# An antibody Fv against a RelE/ParE family toxin

How can one protein surface satisfy both oily and charged partners? This site on a type II toxin-antitoxin system RelE/ParE family toxin from Paracoccus mixes hydrophobic helix residues with polar, charged loops. A binder must cover the former without leaving the latter short of hydrogen bonds.

Target sequence: MGHILSEPAEEDYLQLYIEGVALFGRRQAEAYLDRLDRVLDLIGDNPLLGAVRGHLPGAPRSHLAGSHVILWDVAPDGTAFILRIRHQREDWQG

Starting Fv: VH: EVQLVQSGAEVKKPGASVKVSCKASGYTFTSHWMYWVRQAPGQGLEWIGEINPSDGITNFNEKFKSRATLTVDTSTSTAYLELSSLRSEDTAVYYCARYGEDQYWGQGTLVTVSS VL: DIQMTQSPSSLSASVGDRVTITCKASQNIFAELAWFQQKPGKAPKGLIRSAFKLLSGVPSRFSGSGSGTDFTLTISSLQPEDFATYYCQQNFGATSTFGQGTKVEIK

Computed backbone of the complex, before any changes:
Amino acid sequence: MGHILSEPAEEDYLQLYIEGVALFGRRQAEAYLDRLDRVLDLIGDNPLLGAVRGHLPGAPRSHLAGSHVILWDVAPDGTAFILRIRHQREDWQG
Amino acid sequence: EVQLVQSGAEVKKPGASVKVSCKASGYTFTSHWMYWVRQAPGQGLEWIGEINPSDGITNFNEKFKSRATLTVDTSTSTAYLELSSLRSEDTAVYYCARYGEDQYWGQGTLVTVSS
Amino acid sequence: DIQMTQSPSSLSASVGDRVTITCKASQNIFAELAWFQQKPGKAPKGLIRSAFKLLSGVPSRFSGSGSGTDFTLTISSLQPEDFATYYCQQNFGATSTFGQGTKVEIK
Repeated sequence: MGHILSEPAEEDYLQLYIEGVALFGRRQAEAYLDRLDRVLDLIGDNPLLGAVRGHLPGAPRSHLAGSHVILWDVAPDGTAFILRIRHQREDWQG
Repeated sequence: EVQLVQSGAEVKKPGASVKVSCKASGYTFTSHWMYWVRQAPGQGLEWIGEINPSDGITNFNEKFKSRATLTVDTSTSTAYLELSSLRSEDTAVYYCARYGEDQYWGQGTLVTVSS
Repeated sequence: DIQMTQSPSSLSASVGDRVTITCKASQNIFAELAWFQQKPGKAPKGLIRSAFKLLSGVPSRFSGSGSGTDFTLTISSLQPEDFATYYCQQNFGATSTFGQGTKVEIK
């Protein structure tokens, strides 16, 4: 199986790197993304992992990585399709 | 403007429960996590827990997990903290606060626990 | 549990002084740290989020720095309205913790 990032999730990932470098430097930003990458791999290996977020459109699955929540759907072939990577407390729409 | 307005002061006896309300206005209530903090007289801030109003998911300081309940009523844009089995050391000002790009706090609710 | 230790617990300073308050986390919290100001009888007021980001309406004399475990709040030129107690708050992961506070008093 495995995982695939959607275009919005790829943008979320890139922005997290860019902001992380600006806020706390390249080494710490890469360490944070390494943590995120390990959780993405875990999701790809276990696509039925995590809590179903029934209140969100499409009822996606979710899992915490650091202070970010990864949201995904499971494709018919079992692939984890990563929808978003959002800060769990700061990243809601108003 | 964003406002968090809390219910009035409470006086309780040991062993009782208290329920503090926090009415939010000026933003979409479900768009931000809300958290609760208390401050005993002359002491620092103590995080109690948090709730996501969109799905009701909560996280707690382990110290309070067995006695604290966080709920929301999205129809009235109101969050609630209930603390049971009150003791004298629960005497404090209880605050609600909202996470986000800006920080907003309620005015505080004094809960006094005395026999 | 992530412990937050502030230093100093109190300090005396004069108007115009540069004031530095530190906060140390018991484990790496990256930049998941906020700073608050509280005056007696009032609710806390947010100053900084994400270690560096100044909140709306907060004077530019306030700044935050640090990442990982060691964080600093700096007031570049202390003003009369800045005499207050300051708290850091970590927000990494599922729980949150405040430091014990730093009281800034007039000298």

Binder residues are marked VH or VL and numbered sequentially along each chain, not by an antibody scheme. Every structure and outcome here is a computer prediction, not an experimental measurement. Each round alters the parent sequence, meaning the best design so far.

## The first VL loop and other contact points

Round 1. What does VL F30->P do?

Result: Predicted binding is much weaker. In the parent sequence, the VL F30 ring rests against target F24, A31 and Y32, a hydrophobic helical patch. The variant cannot be placed reliably, so its contacts are unknown. Proline probably covers too little of the patch and may also distort the loop.

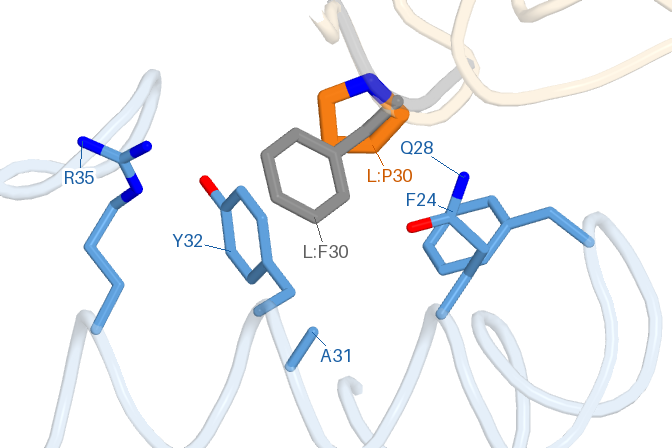
VL F30->P is overlaid on the parent pose near target F24, A31 and Y32, with the old side chain gray, the new one orange and target residues blue. Each close-up shows one of several predicted models, with close polar atoms joined by dashes; the text counts only contacts that most of the models share.

Round 2. How do VH S54->R and VL E32->P fare together?

Result: The pair comes out far behind in the prediction. VH S54 only grazes target H55 and W92, whereas VL E32 lies against target S67 and H87 and hydrogen-bonds to the histidine. Proline cannot supply that side-chain bond, but with no dependable model, neither replacement can be blamed alone.

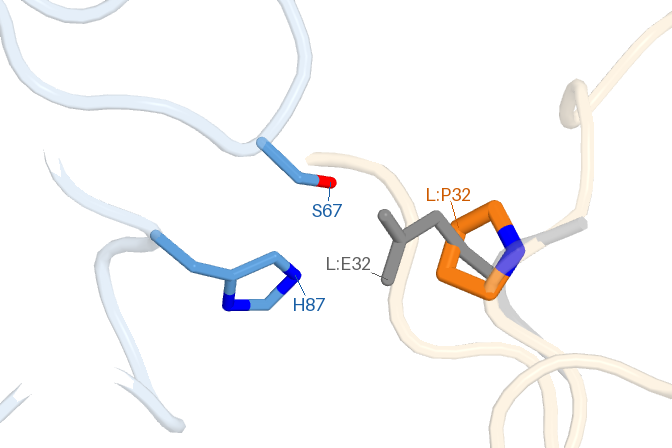
VL E32->P is overlaid on the parent pose beside target S67 and H87.

Round 3. What follows from VL F30->L with VL A94->L?

Result: Predicted affinity is much lower, and the binding geometry is uncertain. Leucine keeps VL position 30 hydrophobic but lacks a flat face for target F24 and Y32. VL A94 lightly touches target L64 and R89, so added bulk there could also be responsible.

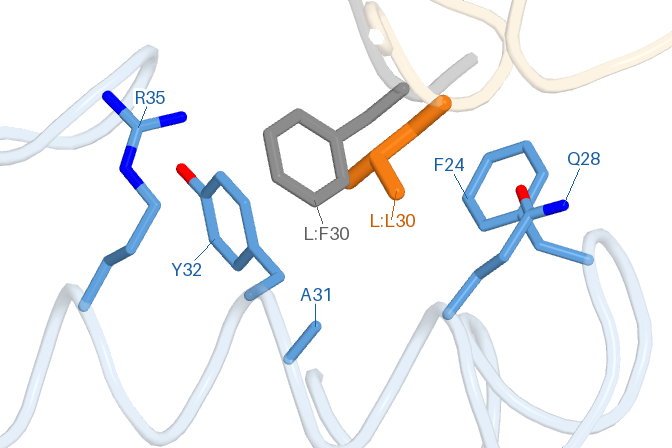
VL F30->L is shown with target F24, A31 and Y32.

Round 4. Does the framework replacement VL R49->S matter?

Result: It is far inferior by the score. VL R49 forms a salt bridge with target E90, while the serine variant finds no convincing placement. This position may need length, positive charge or both.

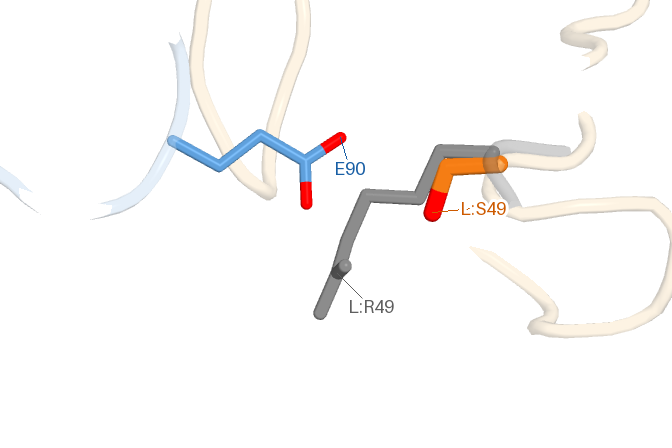
VL R49->S is overlaid on the parent pose near target E90.

## The second VH loop and the third VL loop

Round 5. What happens with VH N52->I, VH I57->W and VL T95->Q?

Result: The trio falls far behind in the prediction. The original residues just brush target W92, R53 and R89, respectively. Such faint contacts do not explain the result, and the variant offers no trustworthy structure to inspect.

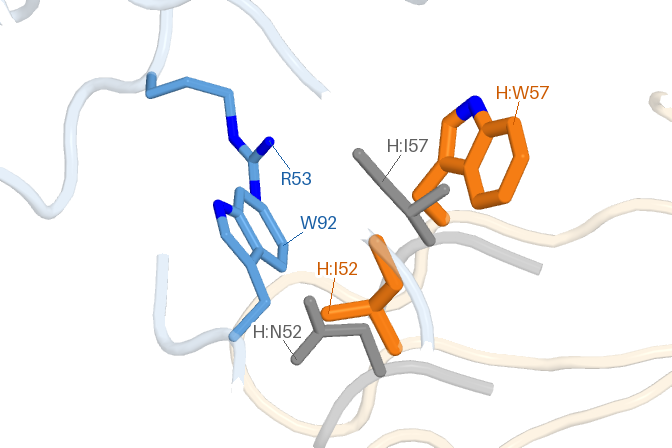
VH N52->I and VH I57->W appear with target R53 and W92.

Round 6. And VH D55->W with VL F52->Y and VL G93->S?

Result: Binding is predicted to be much weaker, with no settled arrangement of the complex. In the parent sequence, VH D55 pairs with the charge of target R53 and touches target H55, while VL F52 leans on target L23. The VL G93 backbone hydrogen-bonds to target S67, Q88 and R89. Losing the salt bridge or crowding that backbone are both plausible causes.

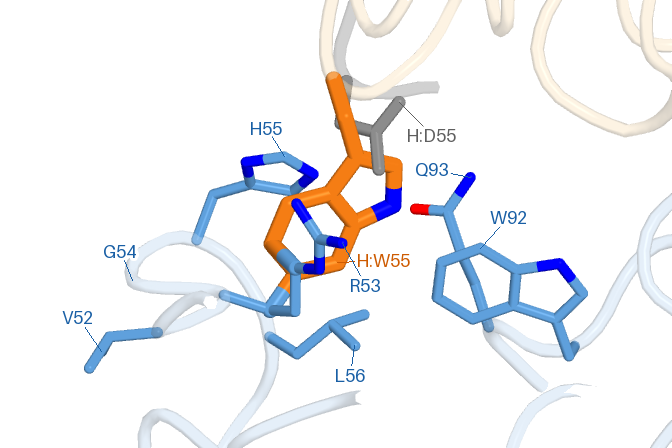
VH D55->W is shown near target R53, H55 and W92.

Round 7. What comes of VH Y99->F, VL R49->K and VL N91->F?

Result: This design comes out ahead in the prediction and becomes the parent sequence. VH position 99 trades contact with target R89 for target W92. VL F91 lies against both, keeping the backbone hydrogen bond to target R89 but losing the one to target S67. VL K49 gives up the target E90 salt bridge and only skims target W92, Q93 and G94, so that bridge is dispensable in this setting.

Elsewhere, VH N59 gains a hydrogen bond to target Q88, and VL E32 loses its packing against target S67. Enclosing the target tryptophan in aromatic rings may drive the gain, though no replacement is tested alone.

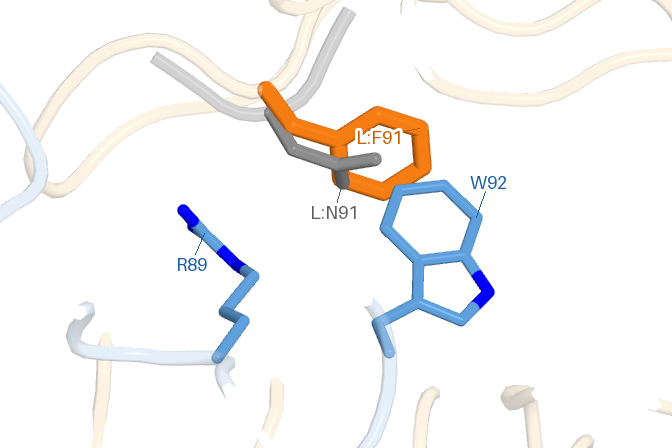
VL N91->F is shown with target R89 and W92.

Round 8. What is the effect of VL G93->L alone?

Result: Predicted affinity drops sharply, and the model cannot position the variant with confidence. Glycine presents its backbone to target S67, Q88 and R89. A side chain probably obstructs that close approach or disfavors the loop shape it requires.

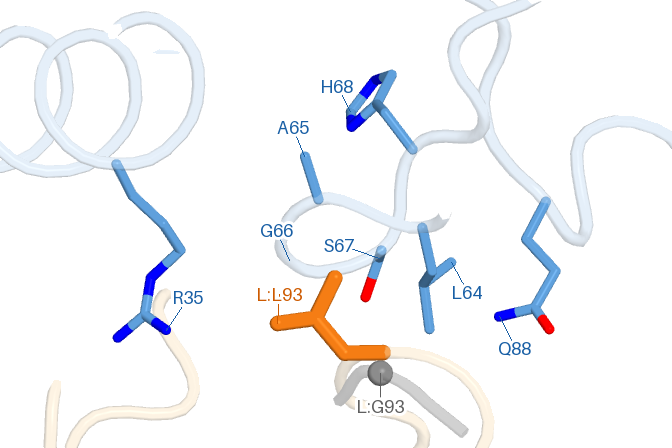
VL G93->L is overlaid on the parent pose near target G66, S67 and Q88.

## Around target H87 and R35

Round 9. How does VL E32->M compare?

Result: By the score, it is greatly inferior. VL E32 now hydrogen-bonds to target S67 and H87. Methionine has similar reach but is a poor hydrogen-bond partner, which may explain why no clear binding mode emerges.

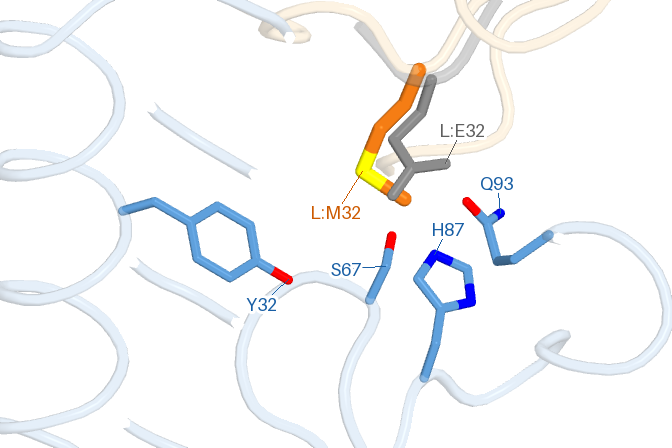
VL E32->M is overlaid on the parent pose beside target S67 and H87.

Round 10. What about the polar replacement VL E32->N?

Result: Predicted binding is far weaker, and the placement is unreliable. Asparagine can form hydrogen bonds, but it is shorter than glutamate and neutral. Taken with methionine and proline, this suggests that target S67 and H87 call for a carboxylate with enough reach.

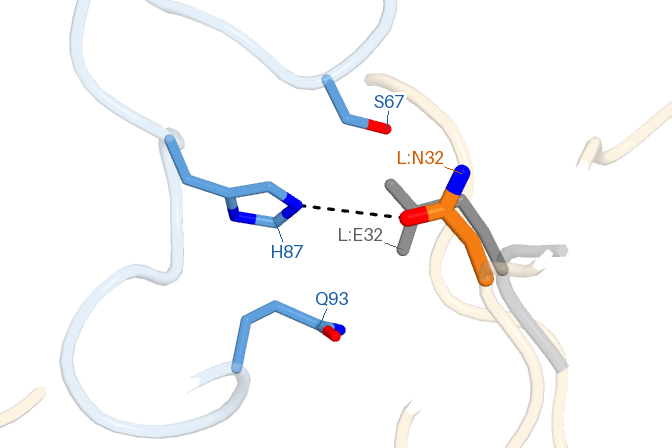
VL E32->N is shown with target S67, H87 and Q93.

Round 11. Where do VL S50->K and VL F92->W lead?

Result: Predicted affinity is higher, and both replacements enter the parent sequence. VL S50 hardly reaches target Q93, whereas lysine hydrogen-bonds to that residue's backbone and to target H87 while lying along target L23. VL W92 keeps the phenylalanine's contacts with target R35 and G66 and adds target Y32.

VL E32 also regains its packing against target S67, and VL F91 its backbone bond to that serine. Both larger side chains seem to fill unused space, but their contributions cannot be separated.

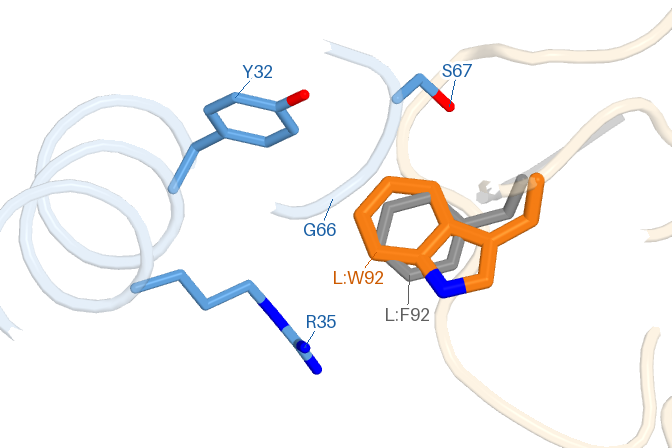
VL F92->W is shown with target Y32, R35 and G66.

Round 12. What do VH D55->E and VL W92->Y change?

Result: The prediction is about level, so the parent sequence stays. VH E55 preserves the salt bridge to target R53 and the contact with target H55. VL Y92 still meets target G66 and hydrogen-bonds to target R35, but leaves target Y32.

Also lost are the VH W33 backbone bond to target D91, the VL K49 bond to the target W92 backbone, and the VL K50 contact with target L23. Gains and losses may roughly cancel.

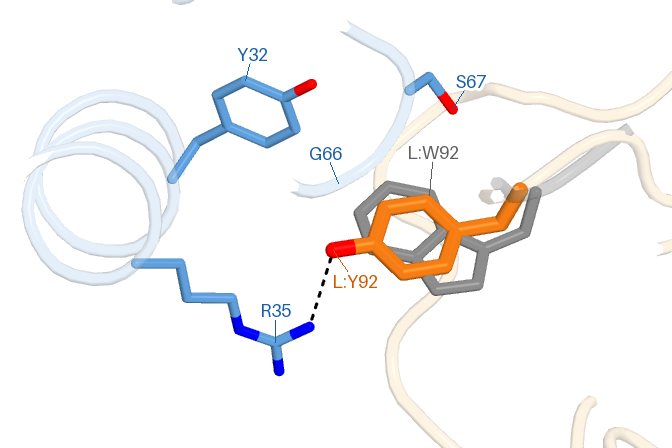
VL W92->Y is shown with target Y32, R35 and G66.

## Along the target loop from Q88 to W92

Round 13. How does the design respond to VH G100->Y, VL G93->A and VL A94->S?

Result: It trails far behind in the prediction and has no credible docked structure. VH G100 sits at the edge of target D91 and W92, and VL A94 grazes target L64, Q88 and R89. Even a methyl group at VL position 93 might disturb its backbone bonds, consistent with round 8, although the other replacements may contribute.

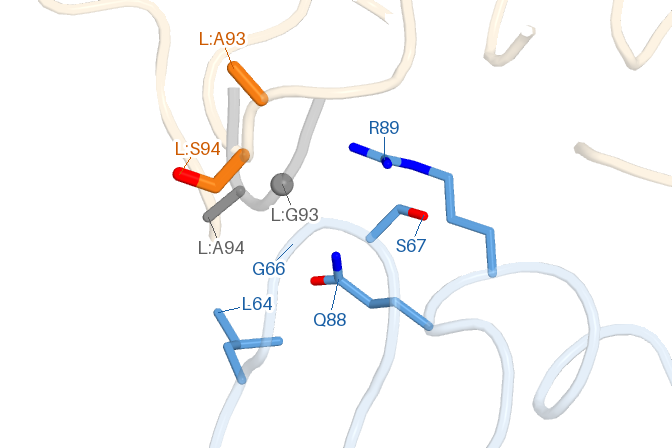
VL G93->A and VL A94->S appear with target L64, S67, Q88 and R89.

Round 14. What of VH G100->F, VL F30->Q and VL F91->D?

Result: Much weaker binding is predicted, with the pose left unresolved. The design removes the ring covering target F24, Q28, A31 and Y32, and the ring against target R89 and W92. It also adds bulk at VH position 100 beside target D91 and W92. Any of these could be costly.

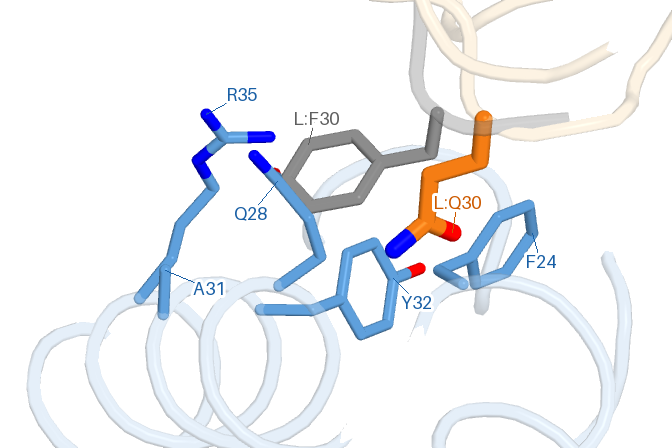
VL F30->Q is shown with target F24, Q28, A31 and Y32.

Round 15. Does VH N59->Q make a difference?

Result: Predicted affinity is essentially unchanged, and the replacement is not kept. The longer amide loses the hydrogen bond to target Q88, only brushing it and target R89. VH W33 also stops packing against target Q88. These contacts apparently contribute little.

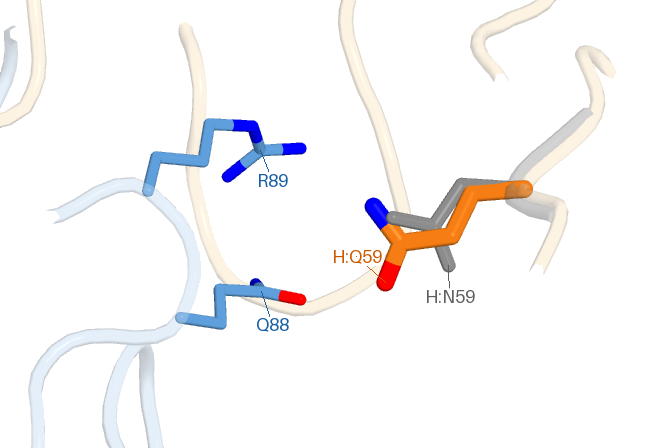
VH N59->Q is shown with target Q88 and R89.

## The helix at target L23

Round 16. What does VL F52->K bring?

Result: The variant is superior by the score and is carried forward. Like phenylalanine, lysine rests on target L23, but it also hydrogen-bonds to that residue's backbone. Nearby, VL K53 gains a salt bridge with target E19, and VL K50 settles against target Q93. Lysine probably suits this spot because it combines a hydrocarbon stem with a hydrogen-bonding tip.

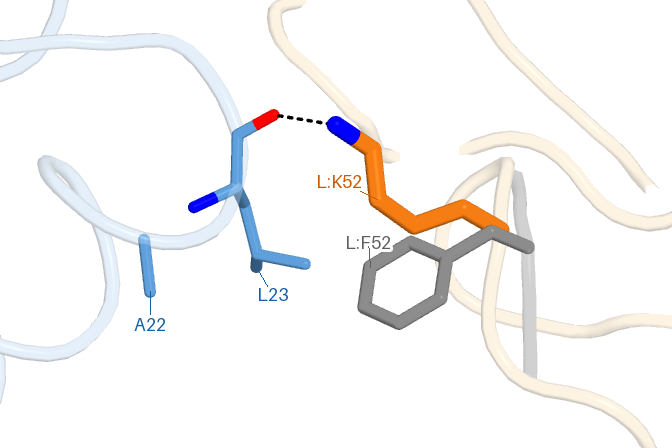
VL F52->K is shown with target A22 and L23.

## What this target wants

The round 16 design is the best overall, far ahead of the start in the prediction, with a confidently modelled interface. It carries VH Y99->F and VL R49->K, S50->K, F52->K, N91->F and F92->W.

Final Fv: VH: EVQLVQSGAEVKKPGASVKVSCKASGYTFTSHWMYWVRQAPGQGLEWIGEINPSDGITNFNEKFKSRATLTVDTSTSTAYLELSSLRSEDTAVYYCARFGEDQYWGQGTLVTVSS VL: DIQMTQSPSSLSASVGDRVTITCKASQNIFAELAWFQQKPGKAPKGLIKKAKKLLSGVPSRFSGSGSGTDFTLTISSLQPEDFATYYCQQFWGATSTFGQGTKVEIK

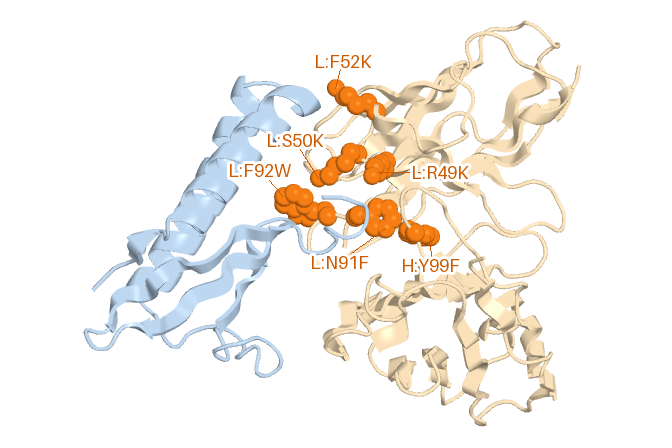
The final complex shows the target in pale blue, the binder in pale orange and the side chains that differ from the start as orange spheres.

The predictions favor aromatic cover in several places: VL F30 on target F24 and Y32, VL F91 and VH F99 around target W92, and a large ring at VL position 92 beside target R35 and G66. They also favor lysines at VL positions 50 and 52, which lie along target L23 while their tips form hydrogen bonds.

Among the polar contacts, they favor glutamate at VL position 32 for target S67 and H87, and glycine at VL position 93 for backbone bonds to target S67, Q88 and R89. Either acid appears acceptable at VH position 55, opposite target R53. VH W33 and E50 flank target R89 in both the starting and final models, but are never varied.

The clearest things to avoid, by the predictions, are proline at VL position 30, neutral replacements for VL E32, bulk at VL position 93, and serine in place of the long, basic residue at VL position 49. Other non-aromatic residues at VL position 30 and rings at VH position 100 also look unfavorable, though that evidence comes only from combined replacements.